The binder covers a mostly helical surface of the hydrogenase 3 maturation endopeptidase HyCI from Caminibacter mediatlanticus, where phenylalanines and aliphatic side chains lie among lysines and acidic residues. It is an 86-residue minibinder that lays two helices against this surface.

Target sequence: MKKALLVVGNPLKGDDSVAIKLGEMIEKLEGWRVFFGNDTPEDEVFKLKKYSPDLVVVADAVIGIEGAEFLSLQKDANYLYSTHNIPLYLIIEFIKEFCDNVLFLGIGVDEKNLGKITFEISNKALNSLNEAFNKLNDSF

Starting binder sequence: NPREEVEEEKKDNEEFLAKVYEKIVKLIEKILEKHRQSKGNTDEEDNEVLALIEEAIRIYRRMKIAFAEFFKEAEEEAEEEEEEEQ

Folding the sequences together gives this model.
Amino acid sequence: MKKALLVVGNPLKGDDSVAIKLGEMIEKLEGWRVFFGNDTPEDEVFKLKKYSPDLVVVADAVIGIEGAEFLSLQKDANYLYSTHNIPLYLIIEFIKEFCDNVLFLGIGVDEKNLGKITFEISNKALNSLNEAFNKLNDSF
Amino acid sequence: NPREEVEEEKKDNEEFLAKVYEKIVKLIEKILEKHRQSKGNTDEEDNEVLALIEEAIRIYRRMKIAFAEFFKEAEEEAEEEEEEEQ
């Protein structure tokens, strides 16, 4: 089973780096191939397609949740819980052309820490990060 | 044959790009239809719709660039493999 993790965010913007940190942790495991999409995940789509994964998990910071949850993205303007909702909706739709199992993993963050220029994440994001890691390491 | 494999993959990805384009066009059409049916649209609401459309177009343009760069590298690798086999 080929498993791919596509992570989205900004490593310099506090809690917006939480999914990037997840990717750095998961990439040390066997059985996952990590794709670092950062703020332009569309750049990774052809690499994903060539890898031909059986499962793709797309991960991003979200507000309004505790911990980490598998969520559905909306194409409407109601995306307070994803910082990149419209681009990620499209990217997931593109990935579905070549992979039947595509999941979105939302990693709960503190909205107050999304805009700060720092490498550190809030305690809320750290707890969510650990939960996200456990979901990927334990469930697949 | 490495070059033949790259050409087959390139054709497959050109077909994939066509599907990507269709999904983007359909999304833009839905956004415009919903916006047209809304009453009392403000300048701010109009600008939000334009920003969504611009983002979708930018995503398509970036994917075309990524396609060109990806297959440029793959063609170079296949050429190197043929040279090593001689």

All structures here are computational predictions, and every outcome comes from scoring their interfaces rather than from measurement. Each step mutates the current lead, the highest-scoring design up to that point.

The first step combines Leu27Phe in the binder's first helix with Glu69Arg in its second. Leu27 rests against target Leu90, while Glu69 has no consistent partner on the target. The variant scores above the starting design and becomes the current lead, carrying both mutations. Phe27 keeps target Leu90 and also reaches Ile86 and Tyr89, whereas Arg69 makes no stable contact at this stage. The larger ring plausibly covers more nonpolar surface, although the two mutations are not tested separately.

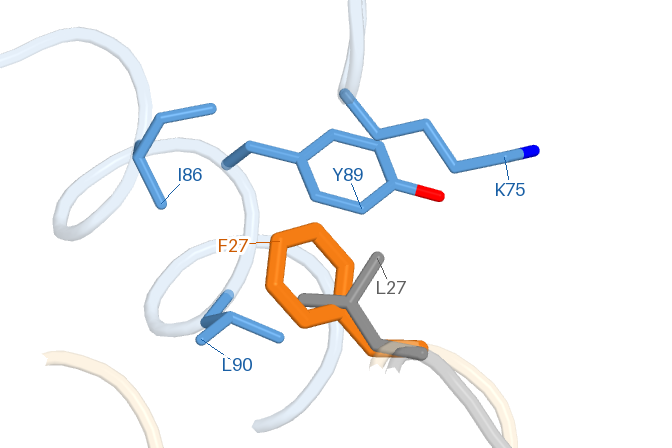
Leu27Phe beside target Lys75, Ile86, Tyr89 and Leu90, with the old side chain in gray, the new one in orange and the target's residues in blue. These views use one predicted model apiece and draw its polar contacts as dashes; the discussion ignores those that don't recur across predictions.

Next come Leu17Trp and Arg62Lys. Leu17, in the first helix, only grazes target Phe46; Arg62, in the second, lies against target Thr40 and Glu42 and forms salt bridges with Glu42 and Asp43. The pair is inferior by the score and is dropped. Trp17 finds no lasting contact, and Lys62 still touches target Glu42 but bridges only to Asp43. Other contacts go too, including the salt bridge from binder Glu9 to target Lys50. A bulky indole may fit poorly here, but either mutation could be responsible.

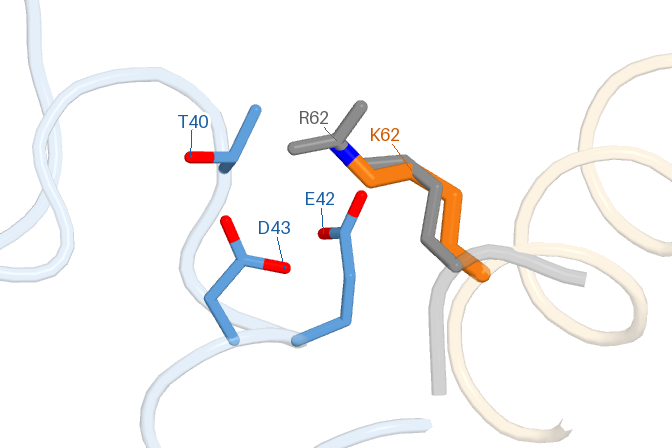
Arg62Lys with target Thr40, Glu42 and Asp43.

Phe16Ile changes a first-helix residue whose ring sits among target Val45, Phe46, Lys49, Phe94, Glu97 and Phe98. It scores far below the current lead. Isoleucine keeps target Lys49, Phe94 and Glu97 but loses Val45, Phe46 and Phe98, and the hydrogen bond from binder Asn13 to target Lys49 disappears. A short, branched side chain probably cannot fill this aromatic pocket, and some new packing on target Leu90 and Phe94 does not compensate.

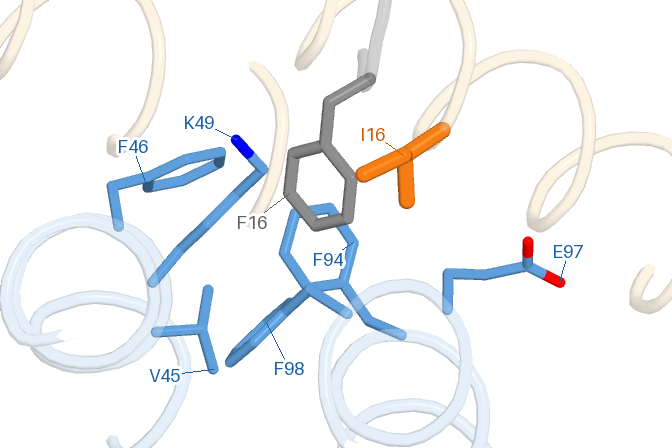
Phe16Ile among target Val45, Phe46, Lys49, Phe94, Glu97 and Phe98.

Phe16Lys with Arg62Lys replaces the same ring, along with the arginine that pairs with target Glu42 and Asp43. By the score this variant is far inferior, and it is discarded. The prediction cannot place the binder reliably, so there are no new contacts to interpret. The cost of putting a charged amine into a largely nonpolar pocket is a likely cause, though this step does not isolate it.

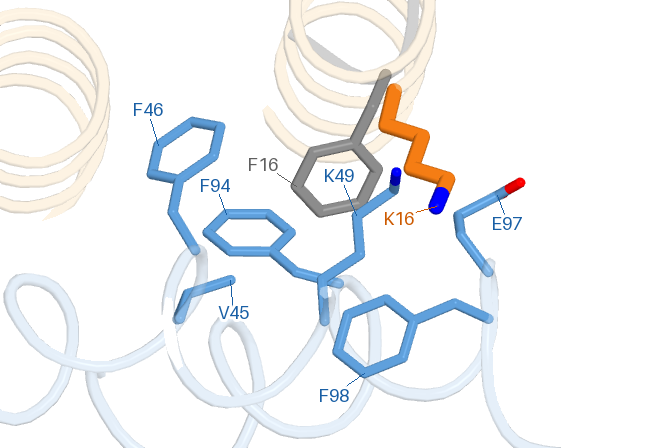
Phe16Lys, with the variant superimposed on the earlier design's pose, among target Val45, Phe46, Lys49, Phe94, Glu97 and Phe98.

Farther along the first helix, Lys34His alters a lysine that forms a salt bridge with Asp76 in a target loop. The variant scores level with the current lead, so Lys34 stays. His34 has no regular partner, while binder Leu52 picks up target Thr83. The bridge seems to contribute little, as is common for ion pairs exposed to water.

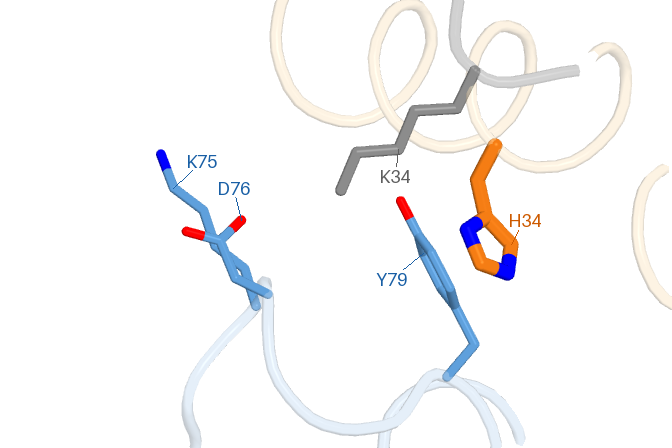
Lys34His near target Lys75, Asp76 and Tyr79.

Phe67Tyr adds a hydroxyl to a second-helix ring that leans on target Phe46. The score is essentially unchanged, and the mutation is not kept. Tyr67 meets the same target residue, while contacts from binder Asn13 to target Lys49 and from binder Phe70 to target Lys47 lapse. The hydroxyl apparently finds nothing useful to do.

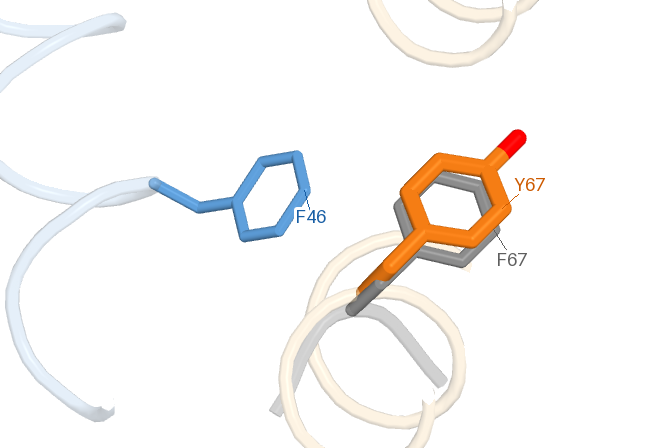
Phe67Tyr beside target Phe46.

Leu17Met returns to the leucine that just brushes target Phe46. This design scores above the current lead and takes its place. Met17 packs properly against that ring, and binder Ile24 gains contact with target Leu90, though binder Ile59 loses target Glu42. Methionine is unbranched and flexible, which probably lets it reach a surface that leucine hardly touches and that rigid tryptophan does not settle on.

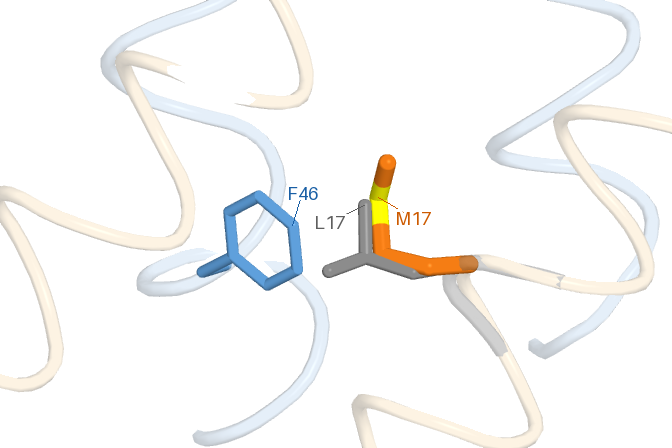
Leu17Met beside target Phe46.

In the second helix, Glu55Asp shortens a side chain that lies against target Ile86 and Pro87. It scores neither above nor below the current lead, which keeps its glutamate. Asp55 retains only a glancing contact with target Ile86, suggesting that the packing of an acidic residue on this nonpolar spot is worth little.

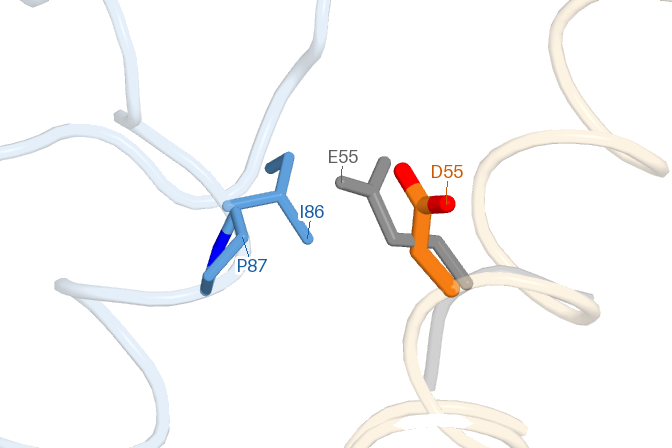
Glu55Asp with target Ile86 and Pro87.

Arg62Tyr exchanges an arginine that, in the current lead, both touches target Glu42 and forms a salt bridge with it. The two designs score about equally, and the arginine remains. Tyr62 still lies against target Glu42 without the ion pair, so a positive charge appears dispensable at this position.

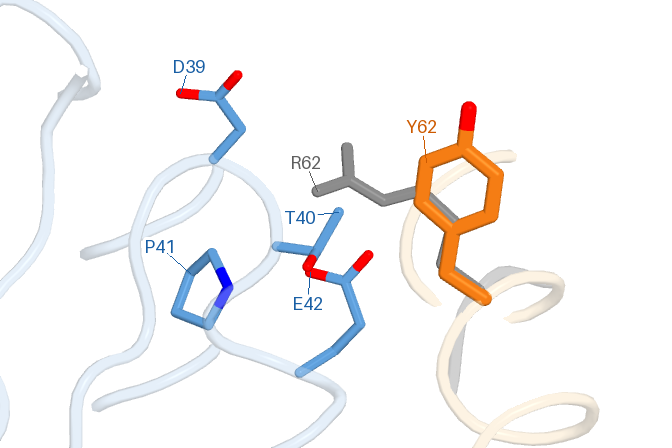
Arg62Tyr near target Asp39, Thr40, Pro41 and Glu42.

Phe16Met and Val20Ile then change successive turns of the first helix. Phe16 occupies the pocket lined by target Phe46, Phe94 and Phe98, and Val20 touches target Phe94. The variant scores far below the current lead and is set aside. Ile20 still meets target Phe94, but Met16 holds only target Lys49 and Phe98, and binder Ala66 loses target Phe46. The contacts point to an underfilled pocket, although the extra bulk at position 20 may also matter.

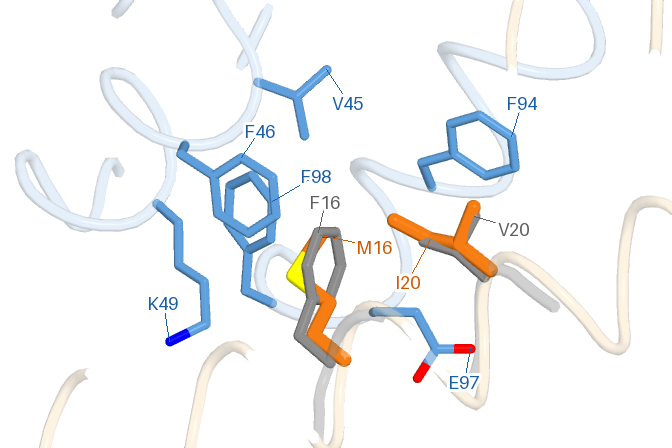
Phe16Met and Val20Ile among target Val45, Phe46, Lys49, Phe94, Glu97 and Phe98.

Lys19Arg swaps one basic residue for another where the first helix touches target Glu97. The result is a tie by the score, and Lys19 is retained. Arg19 keeps the contact and adds a salt bridge to that glutamate. Presumably the attraction roughly cancels the cost of stripping water from both charges.

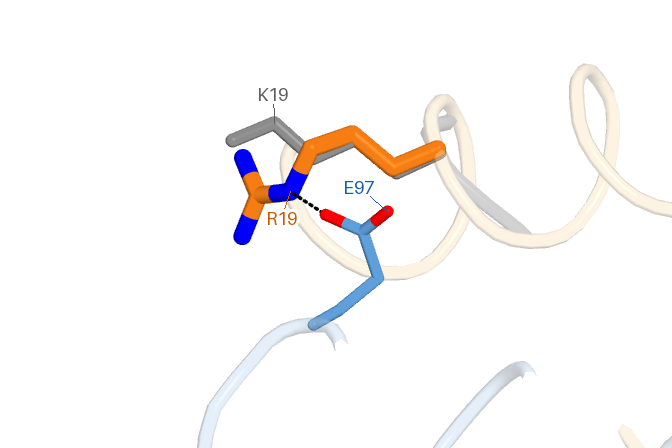
Lys19Arg beside target Glu97.

The next step pairs Arg62Lys with Phe70Tyr, both in the second helix. Arg62 is salt-bridged to target Glu42, and Phe70 lies across target Phe46, Lys47 and Lys50. The combination is superior by the score, and both mutations pass into the current lead. Lys62 touches target Glu42 without a bridge, Tyr70 keeps target Phe46 and Lys47 but not Lys50, and binder Ala66 now meets target Glu42. These contacts do not readily explain the gain. The helix may seat a little differently, but neither mutation can be credited alone.

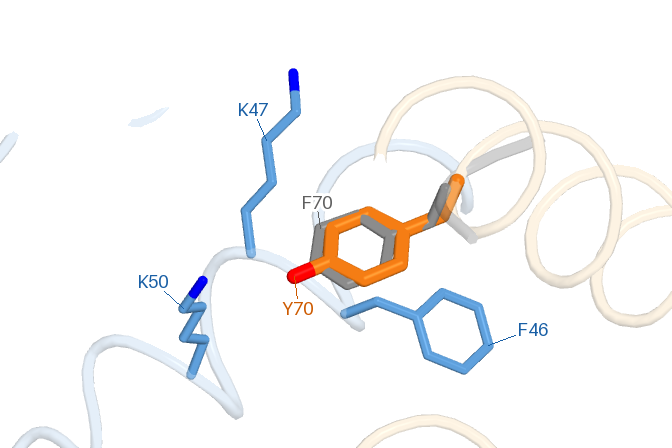
Phe70Tyr with target Phe46, Lys47 and Lys50.

Glu8Ala and Leu52Gln follow. Glu8, early in the first helix, has no consistent target contact, while Leu52 in the second touches target Ile86. The variant scores on a par with the current lead and is not adopted. Ala8 also stays clear of the target, and Gln52 preserves the contact with target Ile86, probably through its methylene groups.

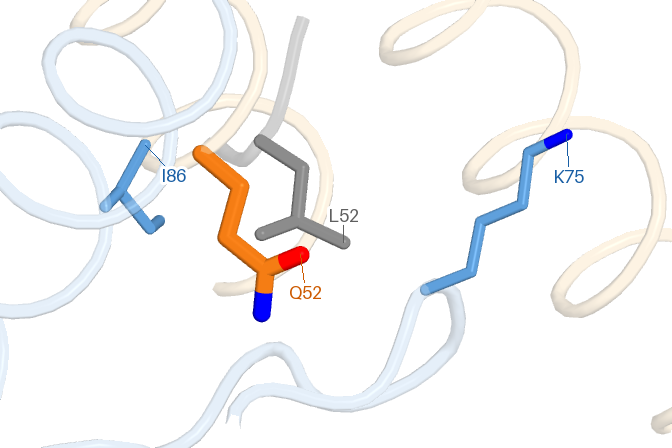
Leu52Gln near target Lys75 and Ile86.

Ile31Val with Phe67Arg changes a first-helix residue that has no regular target partner and a ring that rests on target Phe46. There is no real movement in the score, so neither is carried forward. Val31 stays off the interface, and Arg67 still lies on target Phe46. Binder Glu9 gains a salt bridge to target Lys50, while binder Asn13 loses its hydrogen bond and packing with target Lys49. Since phenylalanine, tyrosine and arginine all serve, position 67 seems to accept varied large side chains.

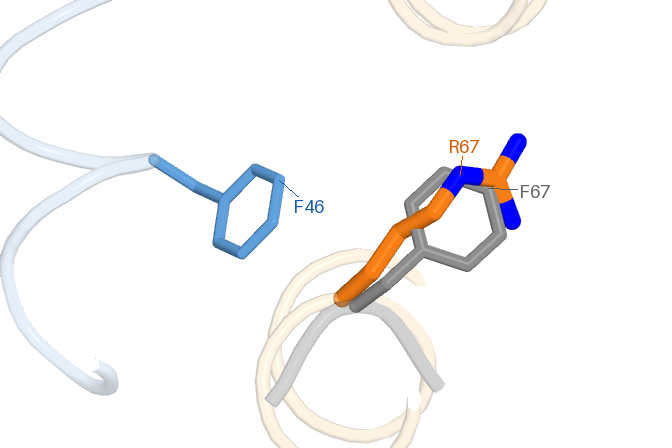
Phe67Arg beside target Phe46.

Asp43Glu and Glu55Gln both fall in the second helix. The binder's own Asp43 makes no lasting target contact, and Glu55 now only skims target Ile86 and Pro87. The pair scores much like the current lead, which stands. Binder Glu43 remains unengaged, and Gln55 packs against target Ile86. Together with the aspartate variant, this suggests that neither length nor charge matters much at position 55.

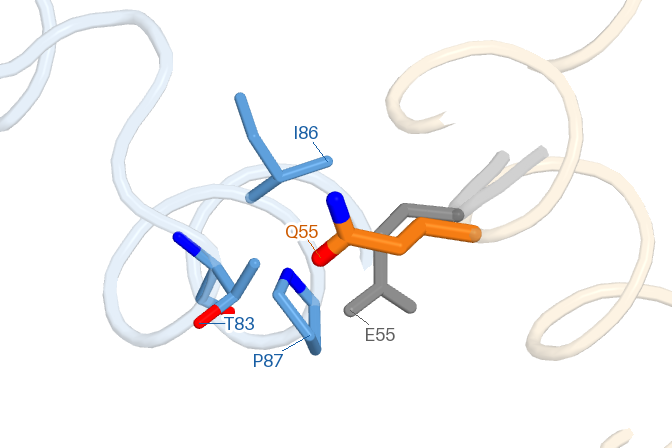
Glu55Gln with target Thr83, Ile86 and Pro87.

Phe16Met is now made alone, replacing the ring that spans from target Val45 and Phe46 across to Phe94 and Phe98. It scores below the current lead, and Phe16 stays. Met16 reaches target Lys49, Phe94 and Phe98 but misses Val45, Phe46 and Glu97, and binder Ala66 again loses target Phe46. Methionine is therefore unfavorable even without Val20Ile. As with isoleucine, being hydrophobic seems insufficient where a broad, flat ring can touch both sides of the pocket.

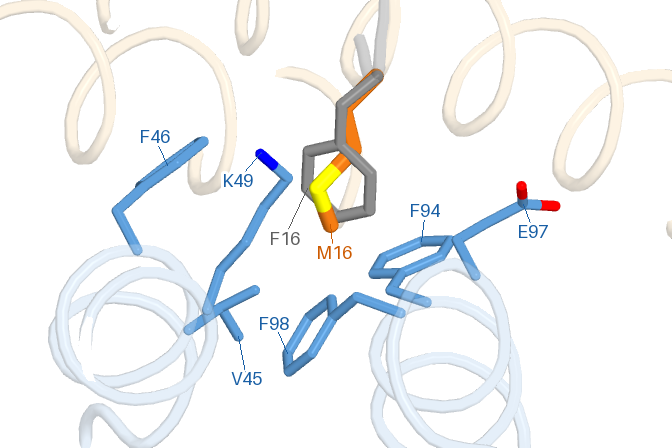
Phe16Met among target Val45, Phe46, Lys49, Phe94, Glu97 and Phe98.

Lys30Arg comes together with Tyr60Phe. Lys30, in the first helix, touches target Lys75, bringing two positive charges close; Tyr60, in the second, has no stable target contact. By the score the variant is equivalent to the current lead and is not kept. Arg30 leaves the target lysine and just grazes target Tyr89, while Phe60 stays out of the interface. The like-charge pairing may therefore cost little.

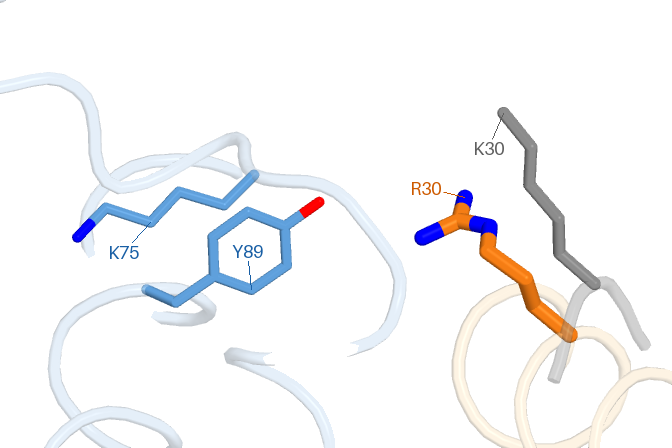
Lys30Arg near target Lys75 and Tyr89.

Ile24Val is combined with Lys30Arg in the first helix. Ile24 packs against target Leu90 and Phe94, and Lys30 sits beside target Lys75. This variant scores about even with the current lead, which is unchanged. Val24 keeps target Phe94 but loses Leu90, Arg30 touches target Lys75 and bridges to Asp76, and binder Ala66 loses target Glu42. The new bridge may offset the lost packing, or both effects may be small.

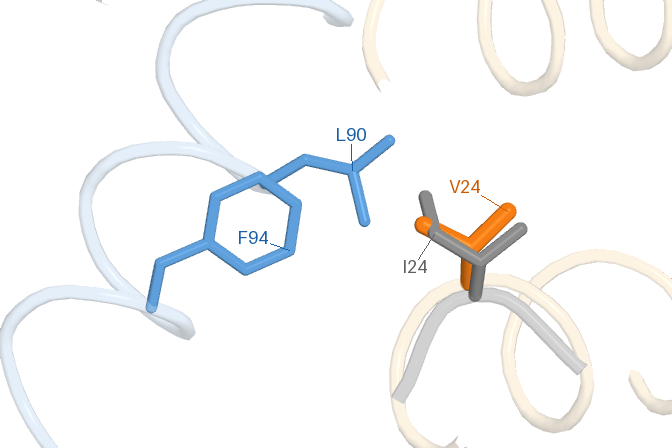
Ile24Val with target Leu90 and Phe94.

The best design overall carries Leu17Met, Leu27Phe, Arg62Lys, Glu69Arg and Phe70Tyr. It scores far above the starting design, and its interface is predicted with confidence.

Final binder sequence: NPREEVEEEKKDNEEFMAKVYEKIVKFIEKILEKHRQSKGNTDEEDNEVLALIEEAIRIYRKMKIAFARYFKEAEEEAEEEEEEEQ

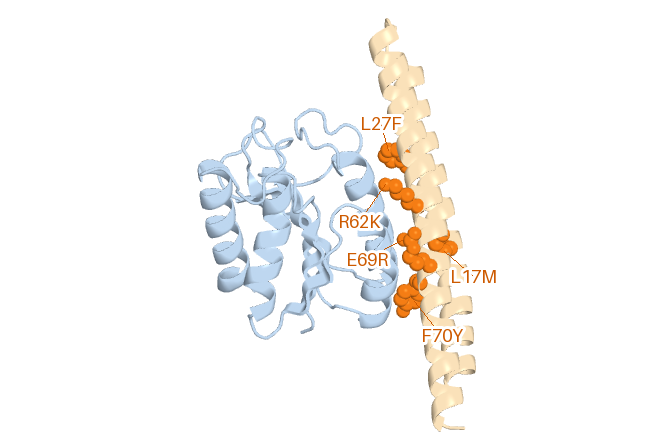
The whole final complex, with the target in pale blue, the binder in pale orange and the side chains that differ from the start as orange spheres.

What the predictions favor against this target is close coverage of its nonpolar patch, above all by binder Phe16 in the pocket formed by target Val45, Phe46, Phe94 and Phe98. Beside it, a flexible methionine at position 17 is preferred to leucine for reaching target Phe46. Binder Val20, Ile24, Ile59 and Met63 surround target Phe94 with aliphatic side chains, though their individual contributions are untested. The favored design extends this coverage with Phe27 over target Ile86, Tyr89 and Leu90, and has Tyr70 on target Phe46 and Lys47. Each arrives with a second mutation and shares the credit: Tyr70 with Lys62, and Phe27 with Arg69, which forms a salt bridge to target Asp43 in the final model.

Around this core, binder Asp12 and Asn13 engage target Lys49, and binder Lys23 pairs with target Glu93 and Glu97; these positions are never varied. Binder positions 19, 30, 34, 52, 55 and 67 tolerate the substitutions tried, and position 62 accepts tyrosine, so adding or removing a peripheral salt bridge is expected to do little for binding. The predictions argue most strongly against replacing the ring at position 16 with an aliphatic or charged side chain and, less certainly, against tryptophan at position 17.